# Substitutions in an antibody Fv against an Anopheles funestus TIL domain-containing protein

Target sequence: MMNSSQMFLVITILTFTLASVFTEECGPNEQFLECGAKNELTCAVRNIPVDPNDCVAGCFCKPGFLREFEGGTCVTRKECPSLV

Starting Fv (each chain numbered sequentially, with H: for heavy, L: for light and no prefix for target residues): VH: QVQLQQSDAELVKPGASVKISCKASGYIFPDDETHWAKQKPEQGLEWIGYIFAYDGETKYNEKFKGKATLTADKSSSTAYMQLNSLTSEDSAVYFCKRGTIYHWGQGTTLTVSS VL: DIQMTQSPASLSVSVGETVTITCRASENVGKSLAWYQQKQGKSPQLLVYAISKLVDGVPSRFSGSGSGTQYSLKINSLQSEDFGSYYCQHDYGDSSTFGGGTRLEIK

Computed backbone of the complex, before any changes:
Amino acid sequence: MMNSSQMFLVITILTFTLASVFTEECGPNEQFLECGAKNELTCAVRNIPVDPNDCVAGCFCKPGFLREFEGGTCVTRKECPSLV
Amino acid sequence: QVQLQQSDAELVKPGASVKISCKASGYIFPDDETHWAKQKPEQGLEWIGYIFAYDGETKYNEKFKGKATLTADKSSSTAYMQLNSLTSEDSAVYFCKRGTIYHWGQGTTLTVSS
Amino acid sequence: DIQMTQSPASLSVSVGETVTITCRASENVGKSLAWYQQKQGKSPQLLVYAISKLVDGVPSRFSGSGSGTQYSLKINSLQSEDFGSYYCQHDYGDSSTFGGGTRLEIK
Repeated sequence: MMNSSQMFLVITILTFTLASVFTEECGPNEQFLECGAKNELTCAVRNIPVDPNDCVAGCFCKPGFLREFEGGTCVTRKECPSLV
Repeated sequence: QVQLQQSDAELVKPGASVKISCKASGYIFPDDETHWAKQKPEQGLEWIGYIFAYDGETKYNEKFKGKATLTADKSSSTAYMQLNSLTSEDSAVYFCKRGTIYHWGQGTTLTVSS
Repeated sequence: DIQMTQSPASLSVSVGETVTITCRASENVGKSLAWYQQKQGKSPQLLVYAISKLVDGVPSRFSGSGSGTQYSLKINSLQSEDFGSYYCQHDYGDSSTFGGGTRLEIK
């Protein structure tokens, strides 16, 4: 009967849908940099020197924005949570 | 080469106001905070506050709220501090400084005398 | 509001001695702690940032340390050019406070 054809169709659909899932866009208020600072400024730590030779490619906050915390979203200084 | 060039010394009378300038060069001025500090003769440093010229965000030491007003002009890369209702207690050297790399202006001496 | 208590307020010491200056923060400031040297009539100059990182060009006889709320600046084998005033500063979050300062004088 037709069990092999149905299995092939299901496998094809699953592989097709998995292939279309991923995009490489930075999140809100982020920009892609080839050489961004490993230790981004955060709401708590916003005034440390940045080593231009210690950098990585990835998504970083746009100018004027800070991480809420390490790995957080990019926010303005007004949007920073209270720390003390 | 980073520089913070402050305006010249001021001699003023009690009750007046003064506006001290701090012109930045050698970096992207709106991307950093500009901080201000006060130092009376033979005394320590007091933090006044900062301005972030990118969006105009300011914070003040509570002691200086109502005394100091911080502004900035992005197009001229210049920060300003206005001090109001001057008394002899305001006689000091005032510094601006860059937040991220801790560069300091040369200081502006304010003398308030009757 | 985070207070910074710096001690001692002054020291009279000789060239070649070792000096330790301390700051205590009223709350944890993370690594947002710096040390400055100020010569009379001059702007402060950064010596140490992030507790223990020396600015390029600062002599290795200077060292910073600390954790929690206690921080220290140590000067080994003091030189004549090291006399002046020293300040700690926190800049944690959106505010800052300087310690009261330490005046280091030649005996």

All structures and effects on binding were computed predictions, not measurements.

## H:Gly99Tyr and L:Glu27Gln

H:Gly99Tyr with L:Glu27Gln was expected to weaken binding greatly. H:Gly99, in CDR-H3, had only grazed the target's Asn47, whereas the tyrosine lay against Arg46 and hydrogen-bonded to it. The pose shifted, and Arg46 lost its salt bridge with H:Glu33 and hydrogen bond with H:Tyr50, suggesting that the ring displaced better partners. L:Gln27 lost a faint contact with Val84. The starting Fv remained the parent sequence.

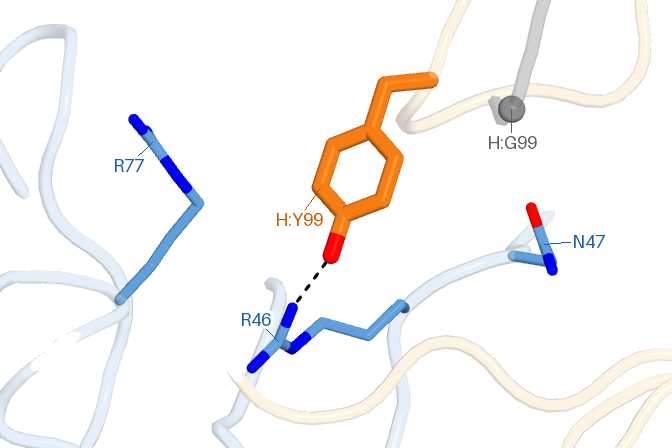
H:Gly99Tyr, with the old side chain gray, the new one orange and the target's Arg46, Asn47 and Arg77 blue. The close-ups each come from a single predicted structure, whose polar contacts are dashed; some don't hold up in repeat predictions, and the text doesn't count them.

## H:Asp55Leu and H:Tyr102Trp

According to the prediction, the H:Asp55Leu and H:Tyr102Trp mutant bound far worse than the parent sequence. Tryptophan kept the CDR-H3 contact with Pro49 but lost tyrosine's hydrogen bond to the Asn47 backbone. H:Leu55 traded a slight touch on Thr76 for packing against Phe65. The pose moved, breaking the hydrogen bonds from H:Tyr50 to Arg46 and H:Tyr54 to Pro63.

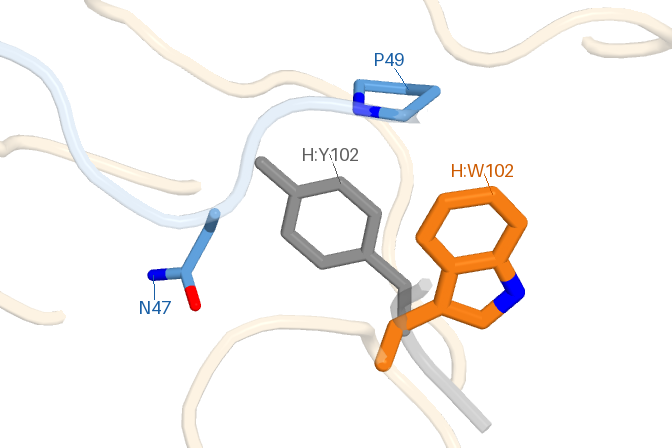
H:Tyr102Trp beside the target's Asn47 and Pro49.

## H:Thr100His and L:Ser32Asp

H:Thr100His with L:Ser32Asp was a large predicted regression from the parent sequence. H:Thr100 had skimmed the Arg46 to Pro49 loop, and L:Ser32 had skimmed Ala44 and Val45. Added bulk or charge may have fitted poorly there, but the mutant could not be placed reliably, leaving the cause open.

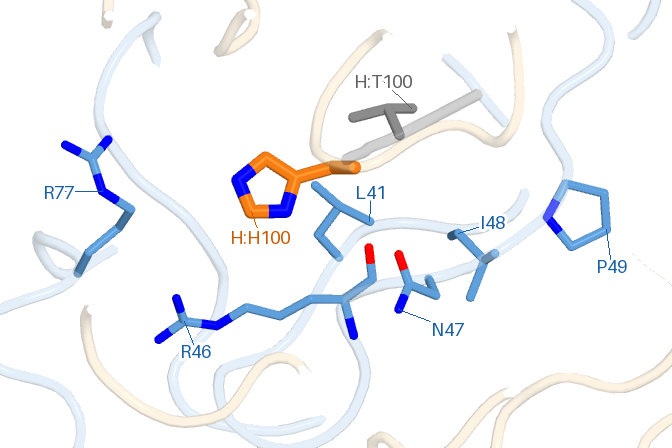
H:Thr100His with the target's Leu41, Arg46 to Pro49, and Arg77.

## H:Tyr50Asp and H:Phe52His

The computed outcome of H:Tyr50Asp with H:Phe52His was a much less stable complex. In CDR-H2, H:Tyr50 had hydrogen-bonded to Arg46, while H:Phe52 rested against Gly64 and Arg77. No dependable pose emerged. Aspartate plausibly lacked tyrosine's reach, and histidine offered a smaller, more polar ring.

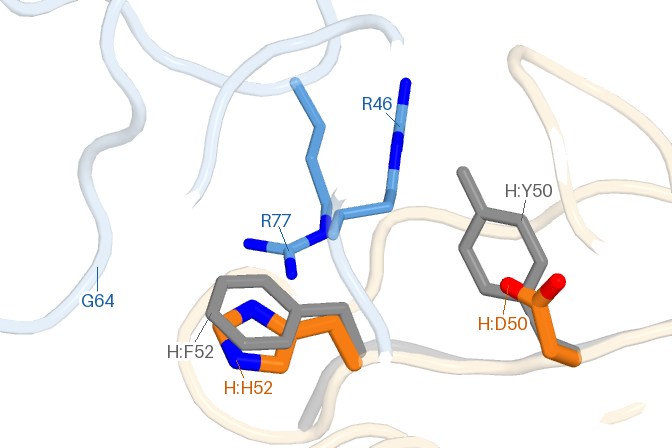
H:Tyr50Asp and H:Phe52His overlaid on the earlier pose, with the target's Arg46, Gly64 and Arg77.

## H:Tyr54Phe and L:Gly93Tyr

For H:Tyr54Phe with L:Gly93Tyr, the predicted verdict was beneficial. In CDR-L3, tyrosine kept glycine's backbone hydrogen bond with Ala44, added one from its backbone to Arg46, and nestled against Cys43, Ala44, Pro81 and Leu83. H:Lys59 also reached Ser82 and Val84, and L:Ser32 bonded to the Ala44 backbone.

H:Phe54 still covered Pro63 and Gly64 but gave up the hydrogen bond to Pro63. The new nonpolar packing probably outweighed that loss, although neither substitution was tested alone. This mutant became the parent sequence.

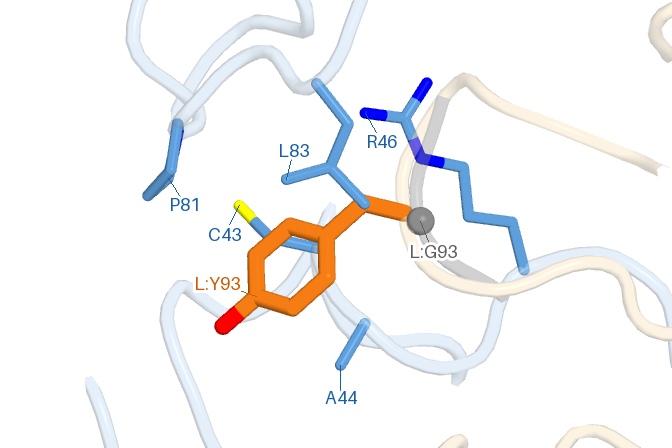
L:Gly93Tyr among the target's Cys43, Ala44, Arg46, Pro81 and Leu83.

## L:Tyr92Leu and L:Tyr93Gly

L:Tyr92Leu with L:Tyr93Gly was expected to weaken binding. Leucine still met Ala44 but no longer reached Leu83, and glycine retained only the backbone bond with Ala44. The recently gained H:Lys59 and L:Ser32 contacts vanished too. Removing both rings probably left this nonpolar patch poorly covered.

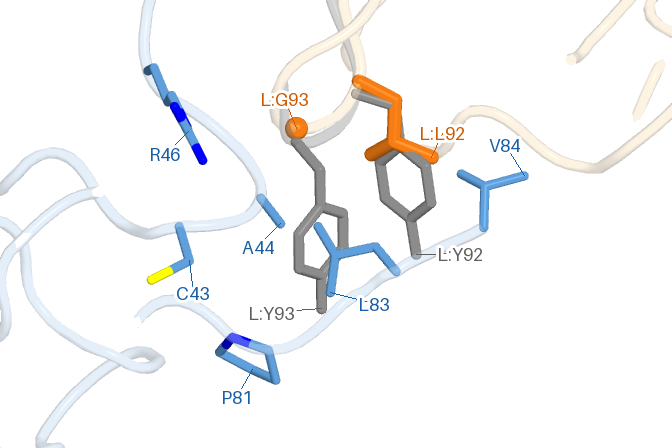
L:Tyr92Leu and L:Tyr93Gly with the target's Cys43, Ala44, Pro81 and Leu83.

## H:Glu33Ser and H:Phe52Trp

The H:Glu33Ser and H:Phe52Trp mutant was predicted to bind far worse than the parent sequence. H:Glu33, in CDR-H1, had formed salt bridges with Arg46 and Arg77, whereas the short, neutral serine hardly reached Arg77. Tryptophan preserved the contacts with Gly64 and Arg77, making the lost charge the likelier cause.

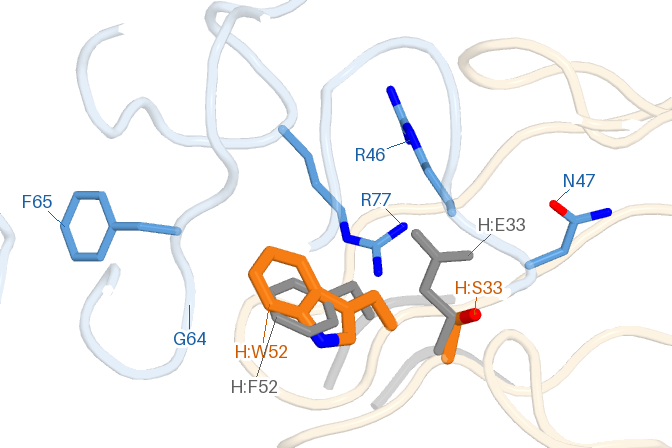
H:Glu33Ser and H:Phe52Trp near the target's Arg46, Gly64 and Arg77.

## H:Glu57Asp and H:Ile101Val

H:Glu57Asp with H:Ile101Val brought essentially no predicted change from the parent sequence. The shorter acid still leaned on Arg77, while valine lost isoleucine's contact with Pro49. That contact appeared dispensable, as did the lost hydrogen bond from H:Lys59 to Ser82. Neither substitution was kept.

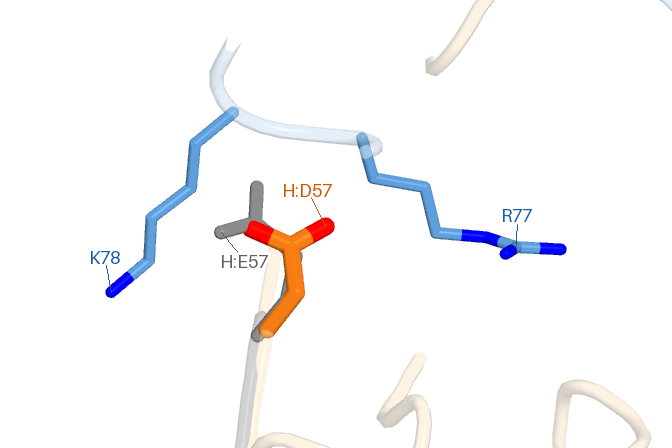
H:Glu57Asp beside the target's Arg77 and Lys78.

## L:Ile51Ala and L:Asp91Glu

L:Ile51Ala with L:Asp91Glu left the modelled complex about as stable as before. Neither residue at L:51, in CDR-L2, made a lasting target contact. The longer acid at L:91 stayed against Asn47 and added a hydrogen bond to it, perhaps offset by L:Ser32 releasing Ala44 and L:Tyr49 releasing Ile48. The parent sequence stood.

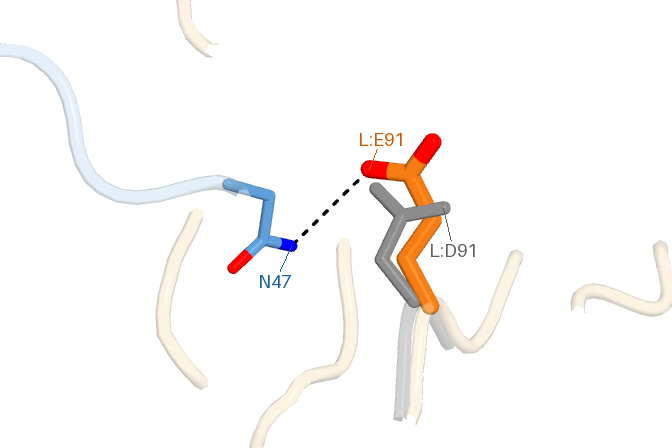
L:Asp91Glu next to the target's Asn47.

## H:Phe52Tyr and H:Thr100Glu

The computed verdict on H:Phe52Tyr with H:Thr100Glu was inconsequential. Tyrosine kept the ring's packing and added hydrogen bonds to Arg77 and the Gly64 backbone. Where H:Thr100 had touched Leu41, glutamate met Pro49 and bonded to the Val50 backbone. Polar groups must shed water to form such bonds, which may explain the absent gain. Neither was carried forward.

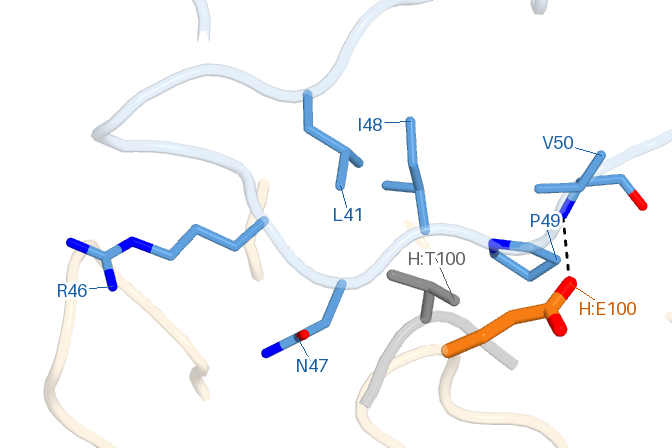
H:Thr100Glu with the target's Leu41 and Arg46 to Val50.

## H:Glu57Lys and L:Ser95Val

H:Glu57Lys with L:Ser95Val was expected to leave binding much as it was. Lysine kept the Arg77 contact and added Lys78, while valine took serine's place against Leu83. Tolerance of a charge reversal beside two basic residues suggested that charge at H:57 mattered little. The pair was not retained.

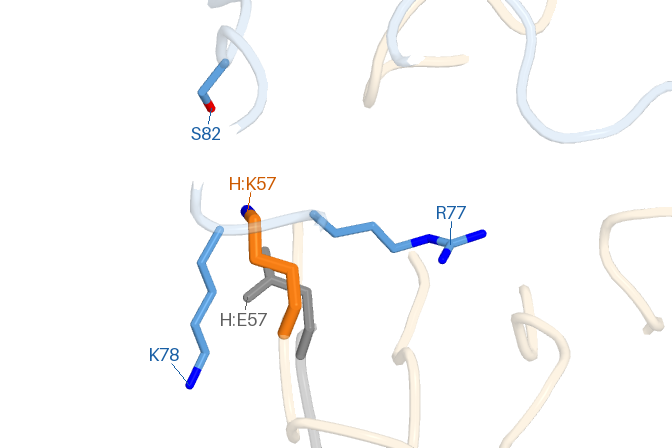
H:Glu57Lys near the target's Arg77, Lys78 and Ser82.

## H:Glu33Gln and L:Asp91Asn

In the prediction, the H:Glu33Gln and L:Asp91Asn mutant bound far worse than the parent sequence. Both acids became similarly sized amides, and no trustworthy pose resulted. L:Asp91 had merely rested on Asn47, whereas H:Glu33 had paired with both arginines, so suspicion fell mainly on neutralizing the glutamate.

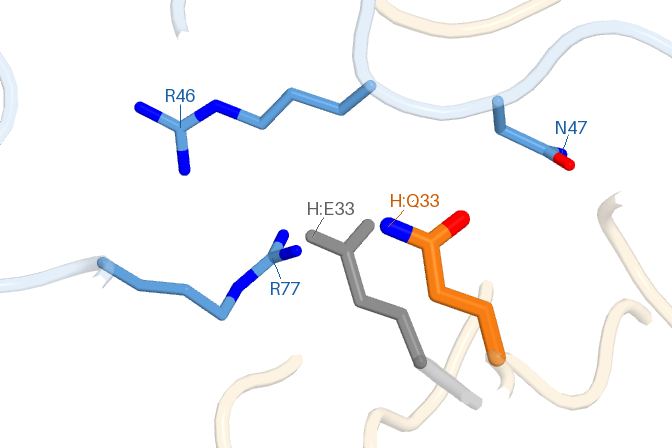
H:Glu33Gln with the target's Arg46, Asn47 and Arg77.

## H:Glu33Asp and H:Phe52Ile

H:Glu33Asp with H:Phe52Ile marked a steep computed regression from the parent sequence. Its placement was too uncertain to read contacts from. Aspartate kept the charge but may have been too short to bridge Arg46 and Arg77, while isoleucine removed the flat ring that had faced Gly64 and Arg77. Either could have been responsible.

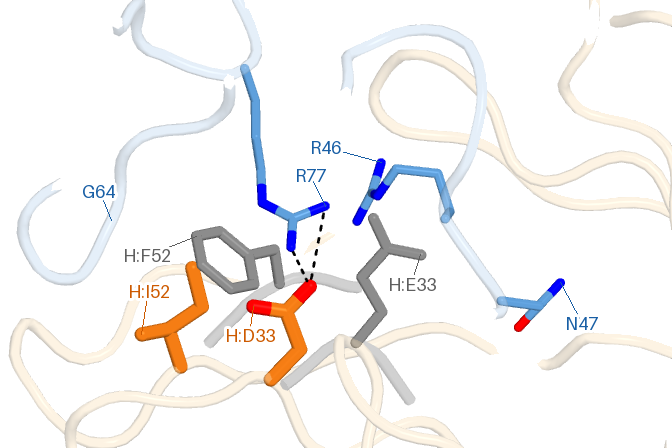
H:Glu33Asp and H:Phe52Ile with the target's Arg46, Asn47, Gly64 and Arg77.

## H:Tyr102Asp and L:Asp91Gln

The predicted outcome of H:Tyr102Asp with L:Asp91Gln was a more stable complex. Like their predecessors, H:Asp102 lay against Pro49 and L:Gln91 against Asn47. Nearby, H:Ile101 gained contact with Asn47, and L:Ser32 exchanged its bond to Ala44 for one from its own backbone to Asn47. A closer fit around that asparagine may have helped, but the contacts did not show which substitution mattered. This mutant became the parent sequence.

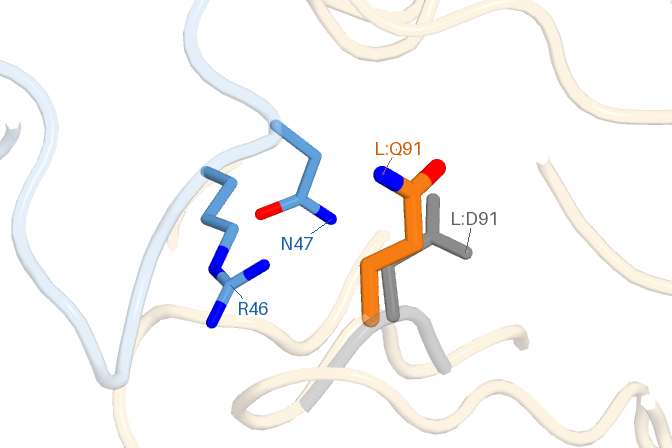
L:Asp91Gln beside the target's Arg46 and Asn47.

## H:Phe54Tyr and L:Tyr93Gly

The prediction judged H:Phe54Tyr with L:Tyr93Gly detrimental. This double reversion restored the hydrogen bond from H:54 to Pro63, but removed the ring covering Cys43, Ala44, Pro81 and Leu83, along with the H:Lys59 contacts. The recovered bond apparently could not compensate.

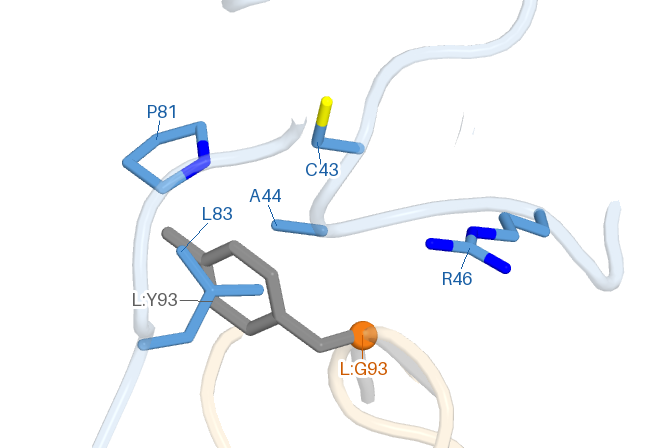
L:Tyr93Gly among the target's Cys43, Ala44, Arg46, Pro81 and Leu83.

## H:Phe54Leu and L:Asp94Leu

H:Phe54Leu with L:Asp94Leu was expected to weaken binding sharply. H:Leu54 only brushed Pro63 and Gly64, where the ring had sat closely. L:Asp94 had hydrogen-bonded to Ser82 and the Leu83 backbone; leucine instead lay against Arg46 and Arg77, and H:Tyr50 lost its bond to Arg46. A nonpolar group may have disturbed this charged cluster.

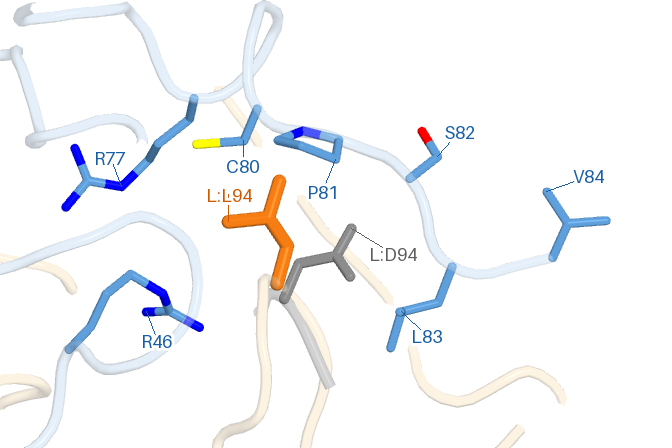
L:Asp94Leu with the target's Arg46, Arg77 and Cys80 to Val84.

## H:Phe52Tyr and L:Ser95Thr

As modelled, the H:Phe52Tyr and L:Ser95Thr mutant bound about as well as the parent sequence. Tyrosine again added hydrogen bonds to Gly64 and Arg77, threonine preserved the Leu83 contact, and H:Ile101 slipped off Asn47. Neither substitution was adopted.

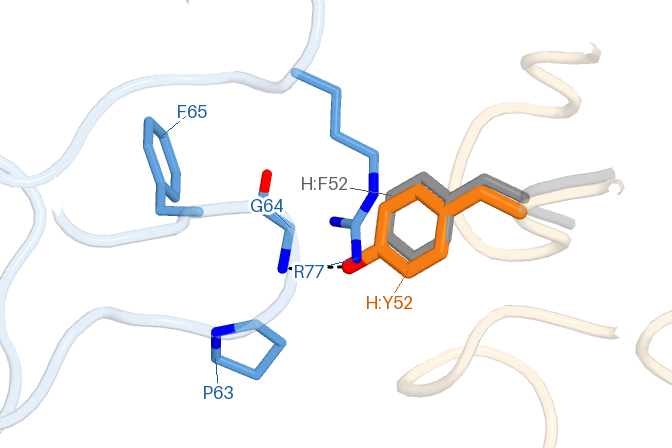
H:Phe52Tyr near the target's Pro63, Gly64, Phe65 and Arg77.

## H:Phe52Tyr and L:Val55Leu

H:Phe52Tyr with L:Val55Leu gave no appreciable predicted change from the parent sequence. Tyrosine made the same extra bonds, and in CDR-L2 leucine reached Pro49, where valine had made no lasting contact. These additions seemed to contribute little, and the parent sequence was retained.

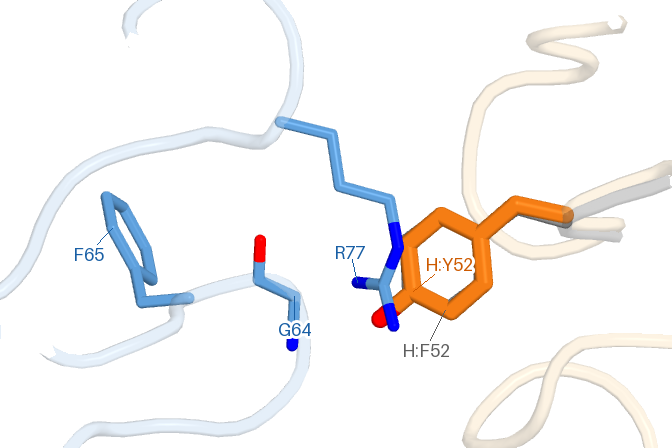
H:Phe52Tyr beside the target's Gly64, Phe65 and Arg77.

## The final design and what the predictions favored

The best design carried H:Tyr54Phe, H:Tyr102Asp, L:Asp91Gln and L:Gly93Tyr. It had a confidently modelled interface and was predicted to bind better than the starting Fv.

Final sequence: VH: QVQLQQSDAELVKPGASVKISCKASGYIFPDDETHWAKQKPEQGLEWIGYIFAFDGETKYNEKFKGKATLTADKSSSTAYMQLNSLTSEDSAVYFCKRGTIDHWGQGTTLTVSS VL: DIQMTQSPASLSVSVGETVTITCRASENVGKSLAWYQQKQGKSPQLLVYAISKLVDGVPSRFSGSGSGTQYSLKINSLQSEDFGSYYCQHQYYDSSTFGGGTRLEIK

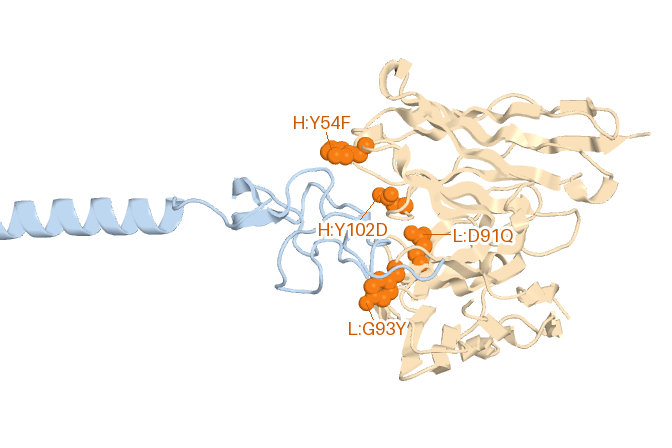
The final complex, with the target pale blue, the binder pale orange and the substituted side chains as orange spheres.

Because substitutions came in pairs, preferences at single positions remained inferences. Around the target's Arg46 and Arg77, the predictions favored glutamate at H:33, tyrosine at H:50 and phenylalanine or tyrosine at H:52, with another aromatic ring at H:54 over Pro63 and Gly64. In CDR-L3, they favored tyrosines at L:92 and L:93 on the nonpolar patch around Ala44 and Leu83, and aspartate at L:94 to bond with Ser82 and Leu83. Along Asn47 and Pro49, they preferred L:Gln91 together with H:Asp102. H:57 and L:95 tolerated the replacements tried.

The changes to avoid, by these predictions, were neutralizing or shortening H:Glu33, stripping the rings from CDR-H2 or CDR-L3, placing rings at H:99 or H:100, and putting leucine at L:94 beside the arginines.